Side-chain swaps in a minibinder against a transcriptional regulator

The site on this transcriptional regulator poses a mixed chemical problem. Its helices present valine, leucine and proline side chains, while serines, arginines and a glutamate lie among and around them. A binder has to cover the nonpolar surface without leaving the nearby polar groups short of partners.

Target sequence: MQVPLYQAKAEFFRMLGHPARIRVLELLQHGPVPVRDLLADIEIEPSSLSQQLAVLRRAGIVVSTREGSTVKYELAGGDVAELLRSARRILTELLAGRNQLLAELQQTDISPPRGRAAASPSAGSGHRTV

The starting design, a minibinder of 92 residues: GLEDYIEELKSGEFELPELVALARRFLRAFRRELRAARTPAARRAVRRLGRRAAKSFEGYYDIAHADDEDEDEDLHRELRSLIRRGYRVADQ

This is the structural model for those sequences.
């Protein structure tokens, strides 16, 4: 059954849009991770982790491998790790812009800093916009 | 209580024989608490928590052990049976 690429992309991003699935992918981006470490880090019930991993496995994004008696999960390929890095850069830029705006709004707040020097303090934070 | 089994499974350190032993203890505790529940509301609460715990055992087994062909097949069968029995107790 053929699906238009833009619809497949939308379904792919919808599938990624779950916090637990994102956290799993973040843990896996540096190599295979044992199941016990996934459970310990994410701190959700095993039934919930199983459901999230099943979604990712069905999508072809993660695979399980066996190394002796240990089962590990890993990314099926490197492109998802690159996608996560790109997402982090985008969010970092967006958050930096918001922090800049918040800092500017705080500078327009009329509450003076406590413990400051006299009415014209140049020490400590003389770069405030007043 | 039964929520302790869910919390212990979240620590994530069970080989299959240990998981079987824990599931056996869970099932005994579940049946005991169900017998001790004196009201329909208390019994319903115990069944809900027991079902949740059974789901946690199933989830752990699915992600850590279900695909391990090298582990003892009798242990796989026993664990699956214990999980099924937990669901059955919750449904009765």
């Amino acid at each position: 059954m053929q699906v238009p690429l833009y619809q497949a992309k939308a379904e792919f991003f919808r599938m990624l849009g779950h916090p637990a699935r994102i956290r799993v992918l973040e843990l896996l981006q540096h190599g295979p991770v044992p199941v016990r470490d996934l459970l310990a880090d994410i701190e959700i019930e095993p039934s919930s982790l199983s459901q999230q991993l099943a979604v990712l496995r069905r999508a072809g994004i993660v695979v399980s491998t066996r190394e002796g008696s240990t089962v590990k999960y890993e990314l099926a390929g490197g492109d998802v790790a690159e996608l996560l890095r790109s997402a982090r850069r985008i969010l970092t830029e967006l958050l930096a812009g918001r922090n800049q705006l918040l800092a500017e709004l705080q500078q327009t707040d009329i509450s003076p800093p406590r413990g400051r020097a006299a009415a014209s303090p140049s020490a400590g934070s003389g770069h405030r916009t007043v | 209580g039964l929520e302790d089994y869910i919390e212990e499974l979240k620590s994530g350190e069970f080989e299959l024989p240990e998981l079987v032993a824990l599931a056996r203890r869970f099932l005994r505790a579940f049946r005991r608490e169900l017998r001790a529940a004196r009201t329909p509301a208390a019994r319903r609460a115990v069944r809900r928590l027991g079902r949740r715990a059974a789901k946690s055992f199933e989830g752990y087994y699915d992600i850590a052990h279900a695909d391990d062909e090298d582990e003892d097949e009798d242990l796989h069968r026993e664990l699956r049976s214990l999980i099924r029995r937990g669901y059955r107790v919750a449904d009765q």

All structures were computed, and each effect on binding reflects a model's assessment of the predicted interface, not a measurement. Every step was made on the best design so far and compared with it.

Step 1. Ile63, in the binder's third helix, was changed to Leu. The isoleucine had rested against target Val35, Leu39, Leu49, Ser50 and Leu53, a largely nonpolar patch. The predicted effect was neutral, and the starting design was retained. Leucine gave up target Leu39 but reached Pro46 and Tyr73, with a backbone hydrogen bond to the latter, while binder Lys55 met target Ser47. The two isomers apparently offered different but comparable ways to cover the patch.

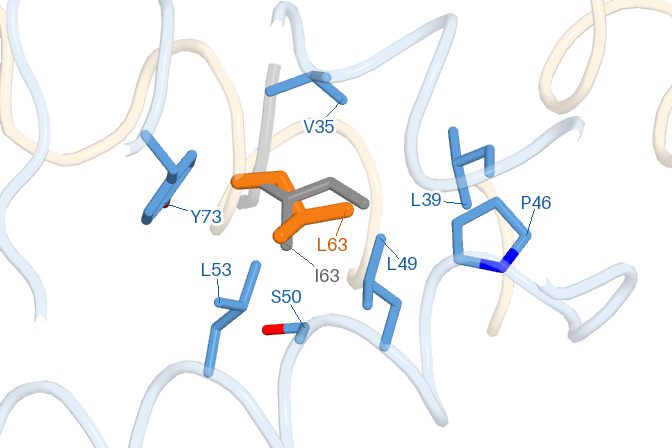
Binder Ile63 to Leu near target Val35, Leu39, Leu49 and Leu53, with the old side chain in gray, the new one in orange and target residues in blue. Here and below, any dashes link polar atoms that lie close in one sampled model; the discussion ignores those that don't recur across predictions.

Step 2. The swap was Arg52 to His, also in the third helix, where the arginine formed a salt bridge with target Glu45. It was expected to reduce affinity and was dropped. The model could not place the variant with confidence, so no new contacts could be assigned. Histidine is shorter and mostly uncharged at neutral pH, which probably made it a poor partner for the carboxylate.

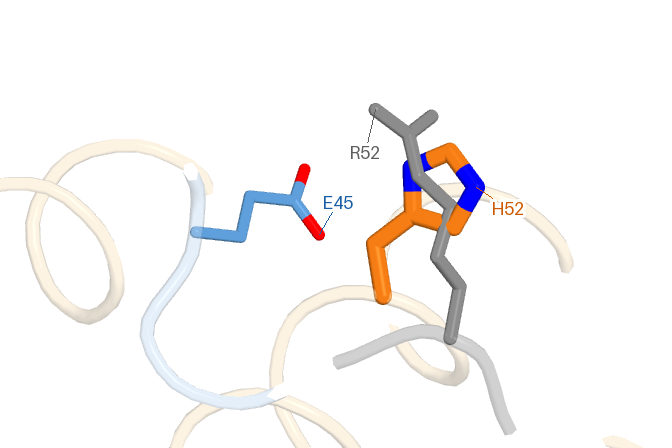
Binder Arg52 to His, shown with target Glu45.

Step 3. Binder Tyr60, which lay against target Leu39 and Pro46 from the third helix, was changed to Gln. The predicted effect was negative, and tyrosine stayed. Again no reliable binding arrangement emerged. A flexible, polar amide may have been unable to replace a broad aromatic ring against these nonpolar side chains.

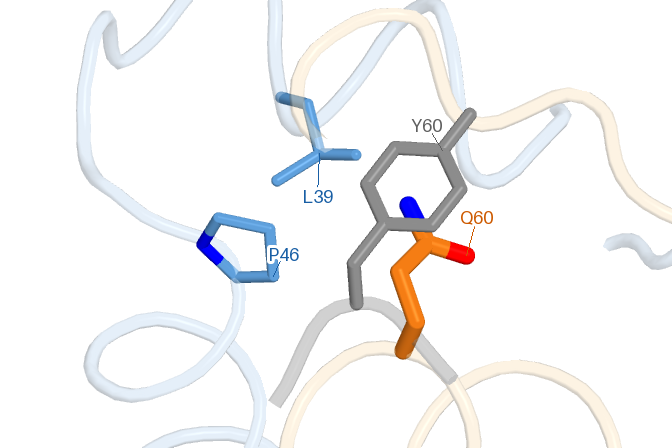
Binder Tyr60 to Gln beside target Leu39 and Pro46.

Step 4. This step changed Ser56 to Asn in the binder's third helix. The serine had only grazed target Glu45, Pro46 and Ser47. The swap was expected to enhance affinity greatly, and the variant became the best design so far. Asparagine lay against target Glu45 and hydrogen-bonded to it, to Ser47 and to the Ser47 backbone, although binder Glu13 stopped packing against target Arg36. The amide reaches farther than a hydroxyl and carries separate donor and acceptor groups, which likely let it engage the polar groups where the target's loop enters a helix.

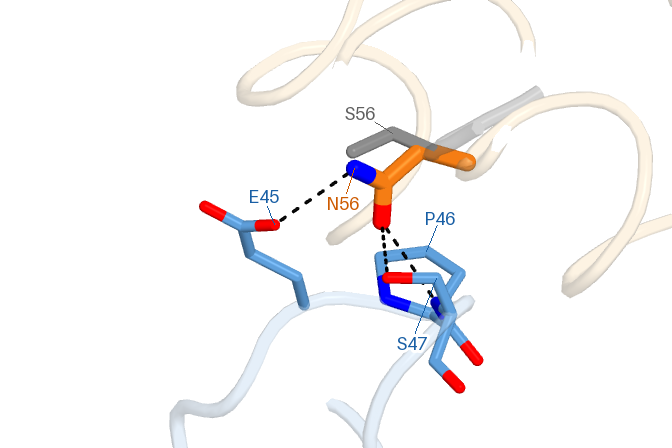
Binder Ser56 to Asn with target Glu45, Pro46 and Ser47.

Step 5. Asp62 to Gly removed a third-helix side chain that made only faint contact with target Ser50 and Tyr73. The predicted effect was negative, so the swap was discarded. Glycine had no persistent contact with the target. So small a loss of contact hardly explained the result; the added flexibility of glycine may instead have loosened the helix beside binder Ile63.

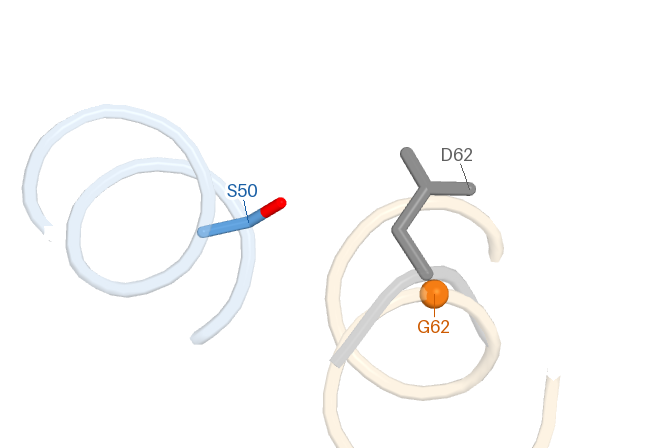
Binder Asp62 to Gly near target Ser50.

Step 6. Binder Arg52 to Val was combined with Asp68 to Val. Arg52 had formed a salt bridge with target Glu45, and Asp68, in the loop after the third helix, had lain against target Arg66 and formed another. The pair was expected to reduce affinity and was not kept. Val52 scarcely reached Glu45, and Val68 still touched Arg66 but had no charge to offer it. A salt bridge from binder Asp67 to target Arg57 also disappeared. Lost charge pairing was the likely cause, though the cost could not be divided between the swaps.

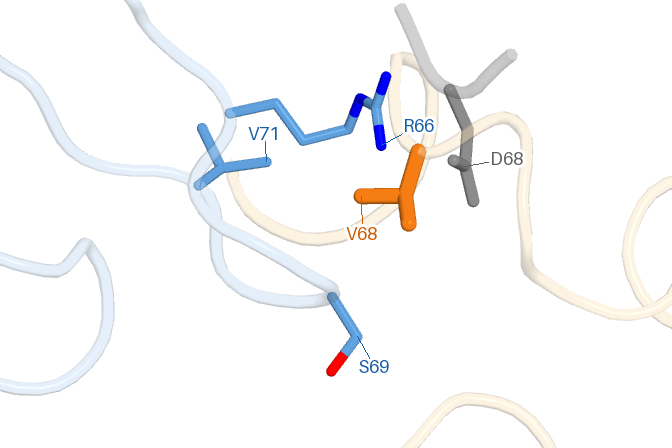
Binder Asp68 to Val with target Arg66, Ser69 and Val71.

Step 7. The binder swaps were Asn56 to Gly and Asp67 to Asn. Asn56 had hydrogen-bonded to target Glu45 and Ser47, while the loop residue Asp67 had paired with target Arg57. The predicted effect was strongly negative, and both were rejected. The variant had no dependable placement on the target. Removing the amide, putting glycine in a helix and neutralizing a salt-bridge partner could each have contributed.

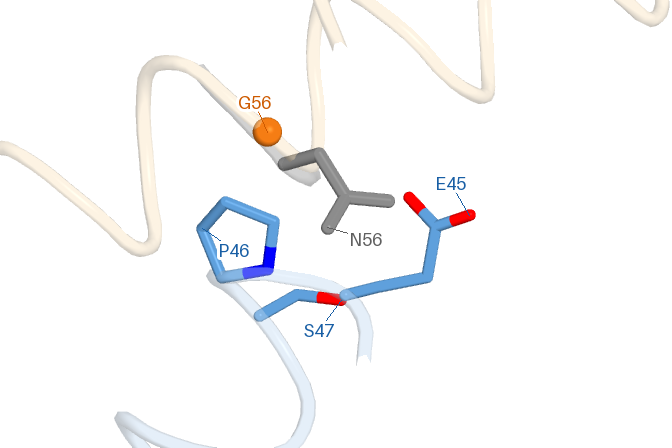
Binder Asn56 to Gly beside target Glu45, Pro46 and Ser47.

Step 8. Binder Asp68 to Tyr replaced the loop carboxylate that lay against target Arg66 and formed a salt bridge with it. A large reduction in affinity was expected, and aspartate was retained. The model found no convincing arrangement for the complex. Tyrosine can stack on arginine, but here, as with valine in step 6, an uncharged residue seemed a poor substitute. Its bulk may have added to the cost.

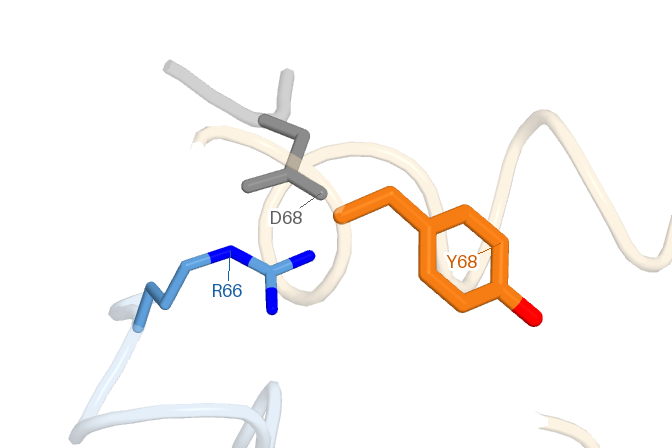
Binder Asp68 to Tyr near target Arg66, with the variant superimposed on the earlier design's pose.

Step 9. Binder Tyr60 to His put a different ring at the position that rested on target Leu39 and Pro46. The predicted effect was strongly negative, leaving the best design so far unchanged. Histidine only brushed those residues, although binder Glu13 regained its packing against target Arg36. Taken with the glutamine result, this suggested that the position needed a large, fairly hydrophobic side chain, and that a smaller polar ring was not enough.

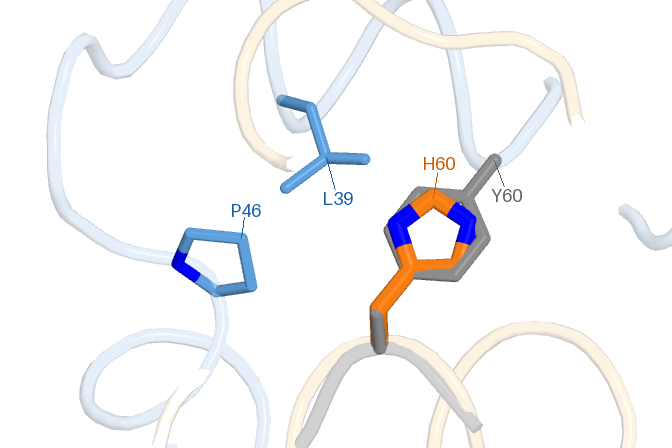
Binder Tyr60 to His with target Leu39 and Pro46.

Step 10. Neighbors in the binder's third helix were changed together, Ile63 to Met and Ala64 to Thr. Ile63 had covered target Val35, Leu39, Leu49, Ser50 and Leu53, and by now had a backbone hydrogen bond to Tyr73. Ala64 had only a backbone hydrogen bond to target Arg66. The pair was expected to enhance affinity, and both swaps joined Asn56 in the best design so far. Methionine kept the isoleucine's contacts and added target Pro46; threonine kept its backbone bond and added packing against target Val35 and Val71. Binder Glu13 also settled against target Arg36 and Thr70, hydrogen-bonding to the latter, while binder Tyr60 lost contact with target Leu39. Fuller coverage of the nonpolar surface was a plausible reason for the gain, but neither swap was tested alone.

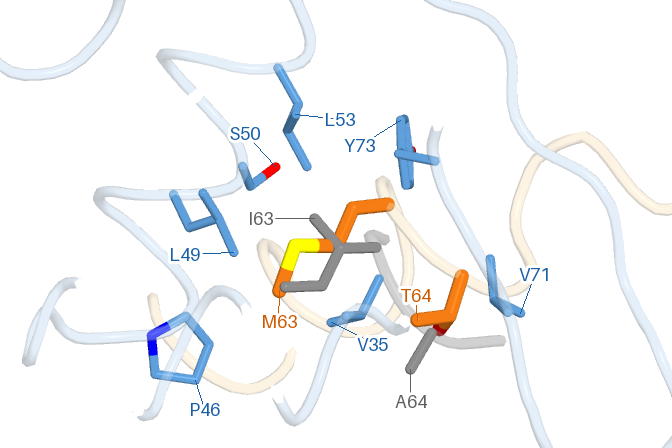
Binder Ile63 to Met and Ala64 to Thr among target Val35, Pro46, Leu49, Leu53 and Val71.

Step 11. Binder Glu13 to Asp was paired with Asp91 to Ala. Glu13, in the loop after the first helix, had touched target Arg36, Ser69 and Thr70 and hydrogen-bonded to Thr70; Asp91, in the fourth helix, had no lasting target contact. Affinity was expected to stay about the same, and neither swap was adopted. Asp13 lost Ser69 but kept the hydrogen bond and formed a salt bridge with Arg36, possibly an even trade. Ala91 likewise did not engage the target.

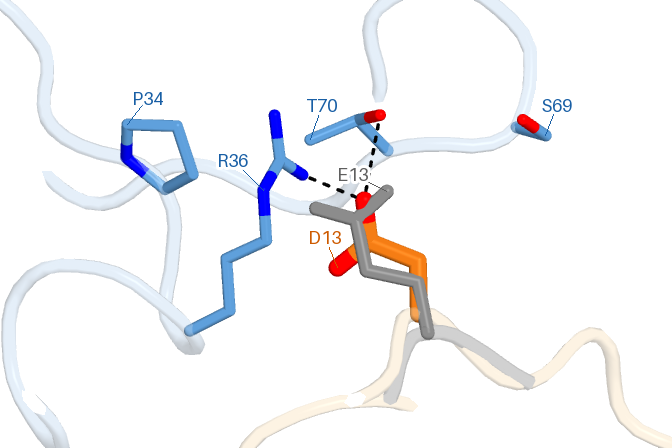
Binder Glu13 to Asp with target Pro34, Arg36, Ser69 and Thr70.

Step 12. Glu13 to Asp was next combined with Ala53 to Val. The binder's glutamate had the same contacts with target Arg36, Ser69 and Thr70, and the alanine, though in the third helix, had no consistent target partner. The predicted effect was neutral, so the variant was set aside. Asp13 again paired with Arg36 and hydrogen-bonded to Thr70. Val53 gained no stable contact, so its extra bulk apparently added nothing to the interface.

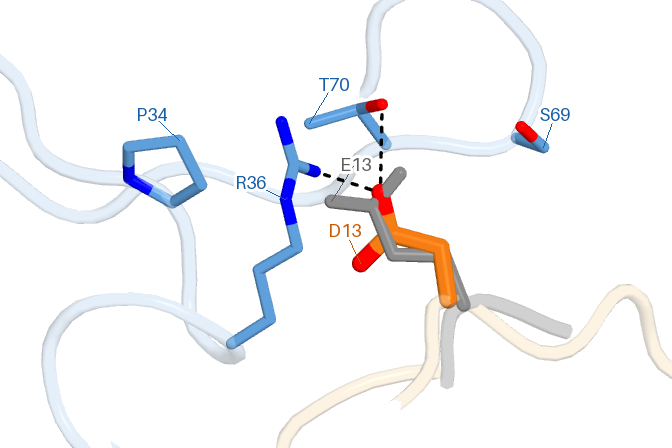
Binder Glu13 to Asp near target Arg36, Ser69 and Thr70.

Step 13. Binder Glu13 to Asp was made alongside Ala23 to Gly. Glu13 lay against target Arg36, Ser69 and Thr70, whereas Ala23, in the second helix, had no regular contact. No appreciable change in affinity was expected, and the best design so far stood. Asp13 touched Arg36 without a salt bridge and kept the Thr70 hydrogen bond, while Gly23 stayed out of the interface. That salt bridge thus seemed dispensable in this variant.

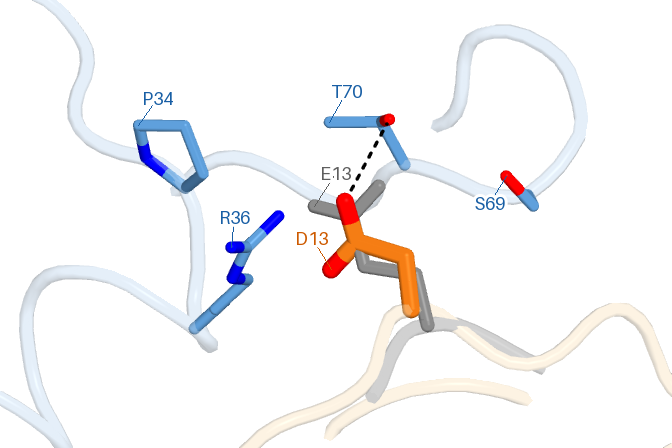
Binder Glu13 to Asp beside target Pro34, Arg36 and Thr70.

Step 14. Glu13 to Asp was made alone, shortening the binder side chain that touched target Arg36, Ser69 and Thr70. The predicted effect was again neutral, and glutamate remained. Aspartate formed a salt bridge with Arg36, lay against Ser69 and Thr70, and hydrogen-bonded to Thr70. That hydrogen bond survived in every Asp13 variant, suggesting that the loop could accommodate a carboxylate of either length.

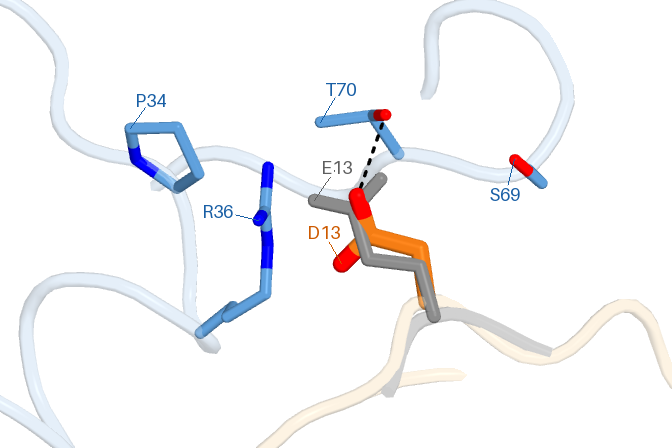
Binder Glu13 to Asp, shown with target Arg36, Ser69 and Thr70.

Step 15. Lys10, which rested on target Pro46 from the binder's first helix, was changed to Leu. This was expected to reduce affinity and was not carried forward. Leucine kept Pro46 and added target Leu39, but binder Asn56 no longer packed against target Ser47. The contacts did not clearly explain the result. The branched side chain may have disturbed the fit nearby, or the lysine's charge may have been useful near target Glu45.

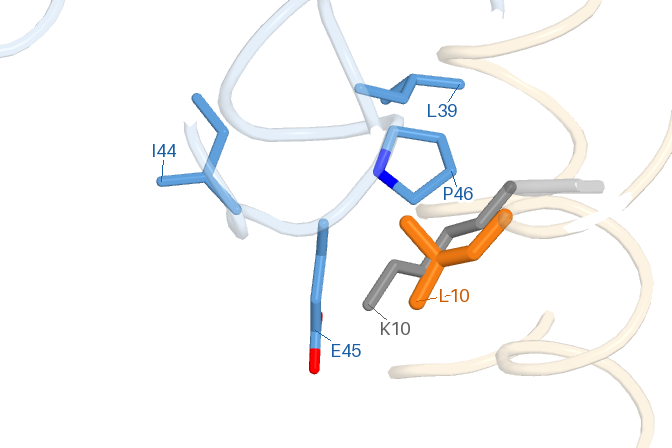
Binder Lys10 to Leu with target Leu39, Ile44, Glu45 and Pro46.

Step 16. The binder swaps were Glu13 to Met and Arg52 to Tyr. Glu13 had touched target Arg36, Ser69 and Thr70, with a hydrogen bond to Thr70, and Arg52 had formed the salt bridge with target Glu45. The predicted effect was strongly negative, and both were discarded. Met13 retained only packing against Arg36. Tyr52 lay against Glu45 and hydrogen-bonded to it, while binder Asn56 lost both kinds of contact with that residue. Binder Glu15 traded packing for a hydrogen bond at target Ser69, and binder Tyr60 regained target Leu39. Tyrosine may have displaced the asparagine from Glu45, but the loss of either charge could also have mattered.

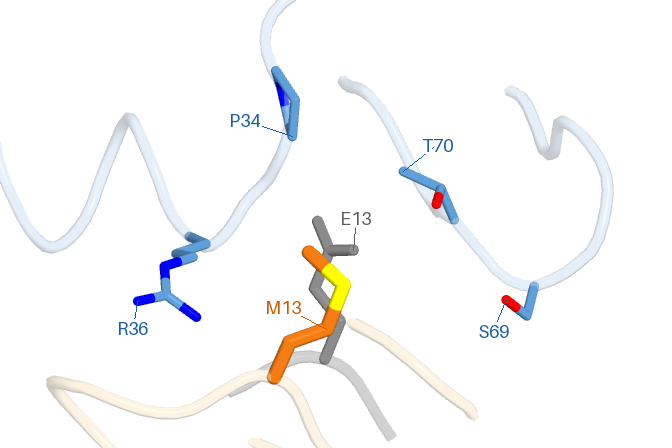
Binder Glu13 to Met near target Pro34, Arg36, Ser69 and Thr70.

Step 17. Binder Glu15 to Asp was combined with Asn56 to Arg. The loop residue Glu15 had touched target Ser69, and Asn56 had nestled against target Glu45, Pro46 and Ser47, hydrogen-bonding to Glu45 and Ser47. The pair was expected to reduce affinity sharply and was rejected. No trustworthy bound structure was obtained. Although its charge complements Glu45, arginine was probably too long to reproduce the amide's close fit; a contribution from Asp15 could not be excluded.

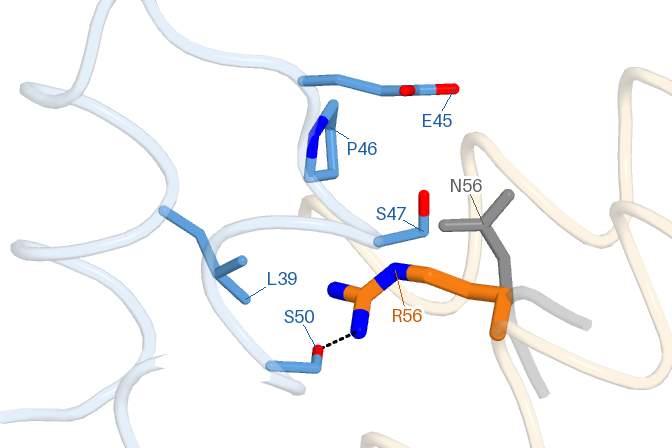
Binder Asn56 to Arg among target Leu39, Glu45, Pro46, Ser47 and Ser50.

The best design overall came from step 10 and carried Ser56 to Asn, Ile63 to Met and Ala64 to Thr. It was expected to bind far more strongly than the starting design, and its interface was modelled with confidence.

Final sequence: GLEDYIEELKSGEFELPELVALARRFLRAFRRELRAARTPAARRAVRRLGRRAAKNFEGYYDMTHADDEDEDEDLHRELRSLIRRGYRVADQ

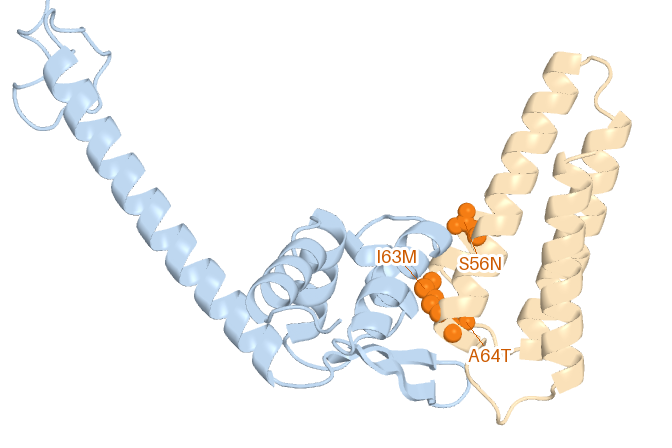
The whole final complex, with the target in pale blue, the binder in pale orange and the side chains that differ from the start as orange spheres.

The predictions favored an interface carried mainly by the binder's third helix. At its center, they favored a hydrophobic side chain at binder position 63 over target Val35, Leu39, Leu49 and Leu53, best as Met63 together with Thr64, which reached target Val71. The clearest single gain came from a compact amide at binder position 56, hydrogen-bonded to target Glu45 and Ser47. Around these, the predictions favored complementary charges, with binder Arg52 opposite target Glu45 and binder Asp68 opposite target Arg66, and accepted either Glu or Asp at binder position 13 near target Arg36 and Thr70.

They disfavored removing the charge at binder position 52 or 68, and putting smaller polar residues in place of Tyr60, although that ring was not among the final design's main contacts and was varied only before step 10. Glycine at binder position 62 and leucine at position 10 were also predicted to weaken binding, as were both paired swaps that replaced Asn56.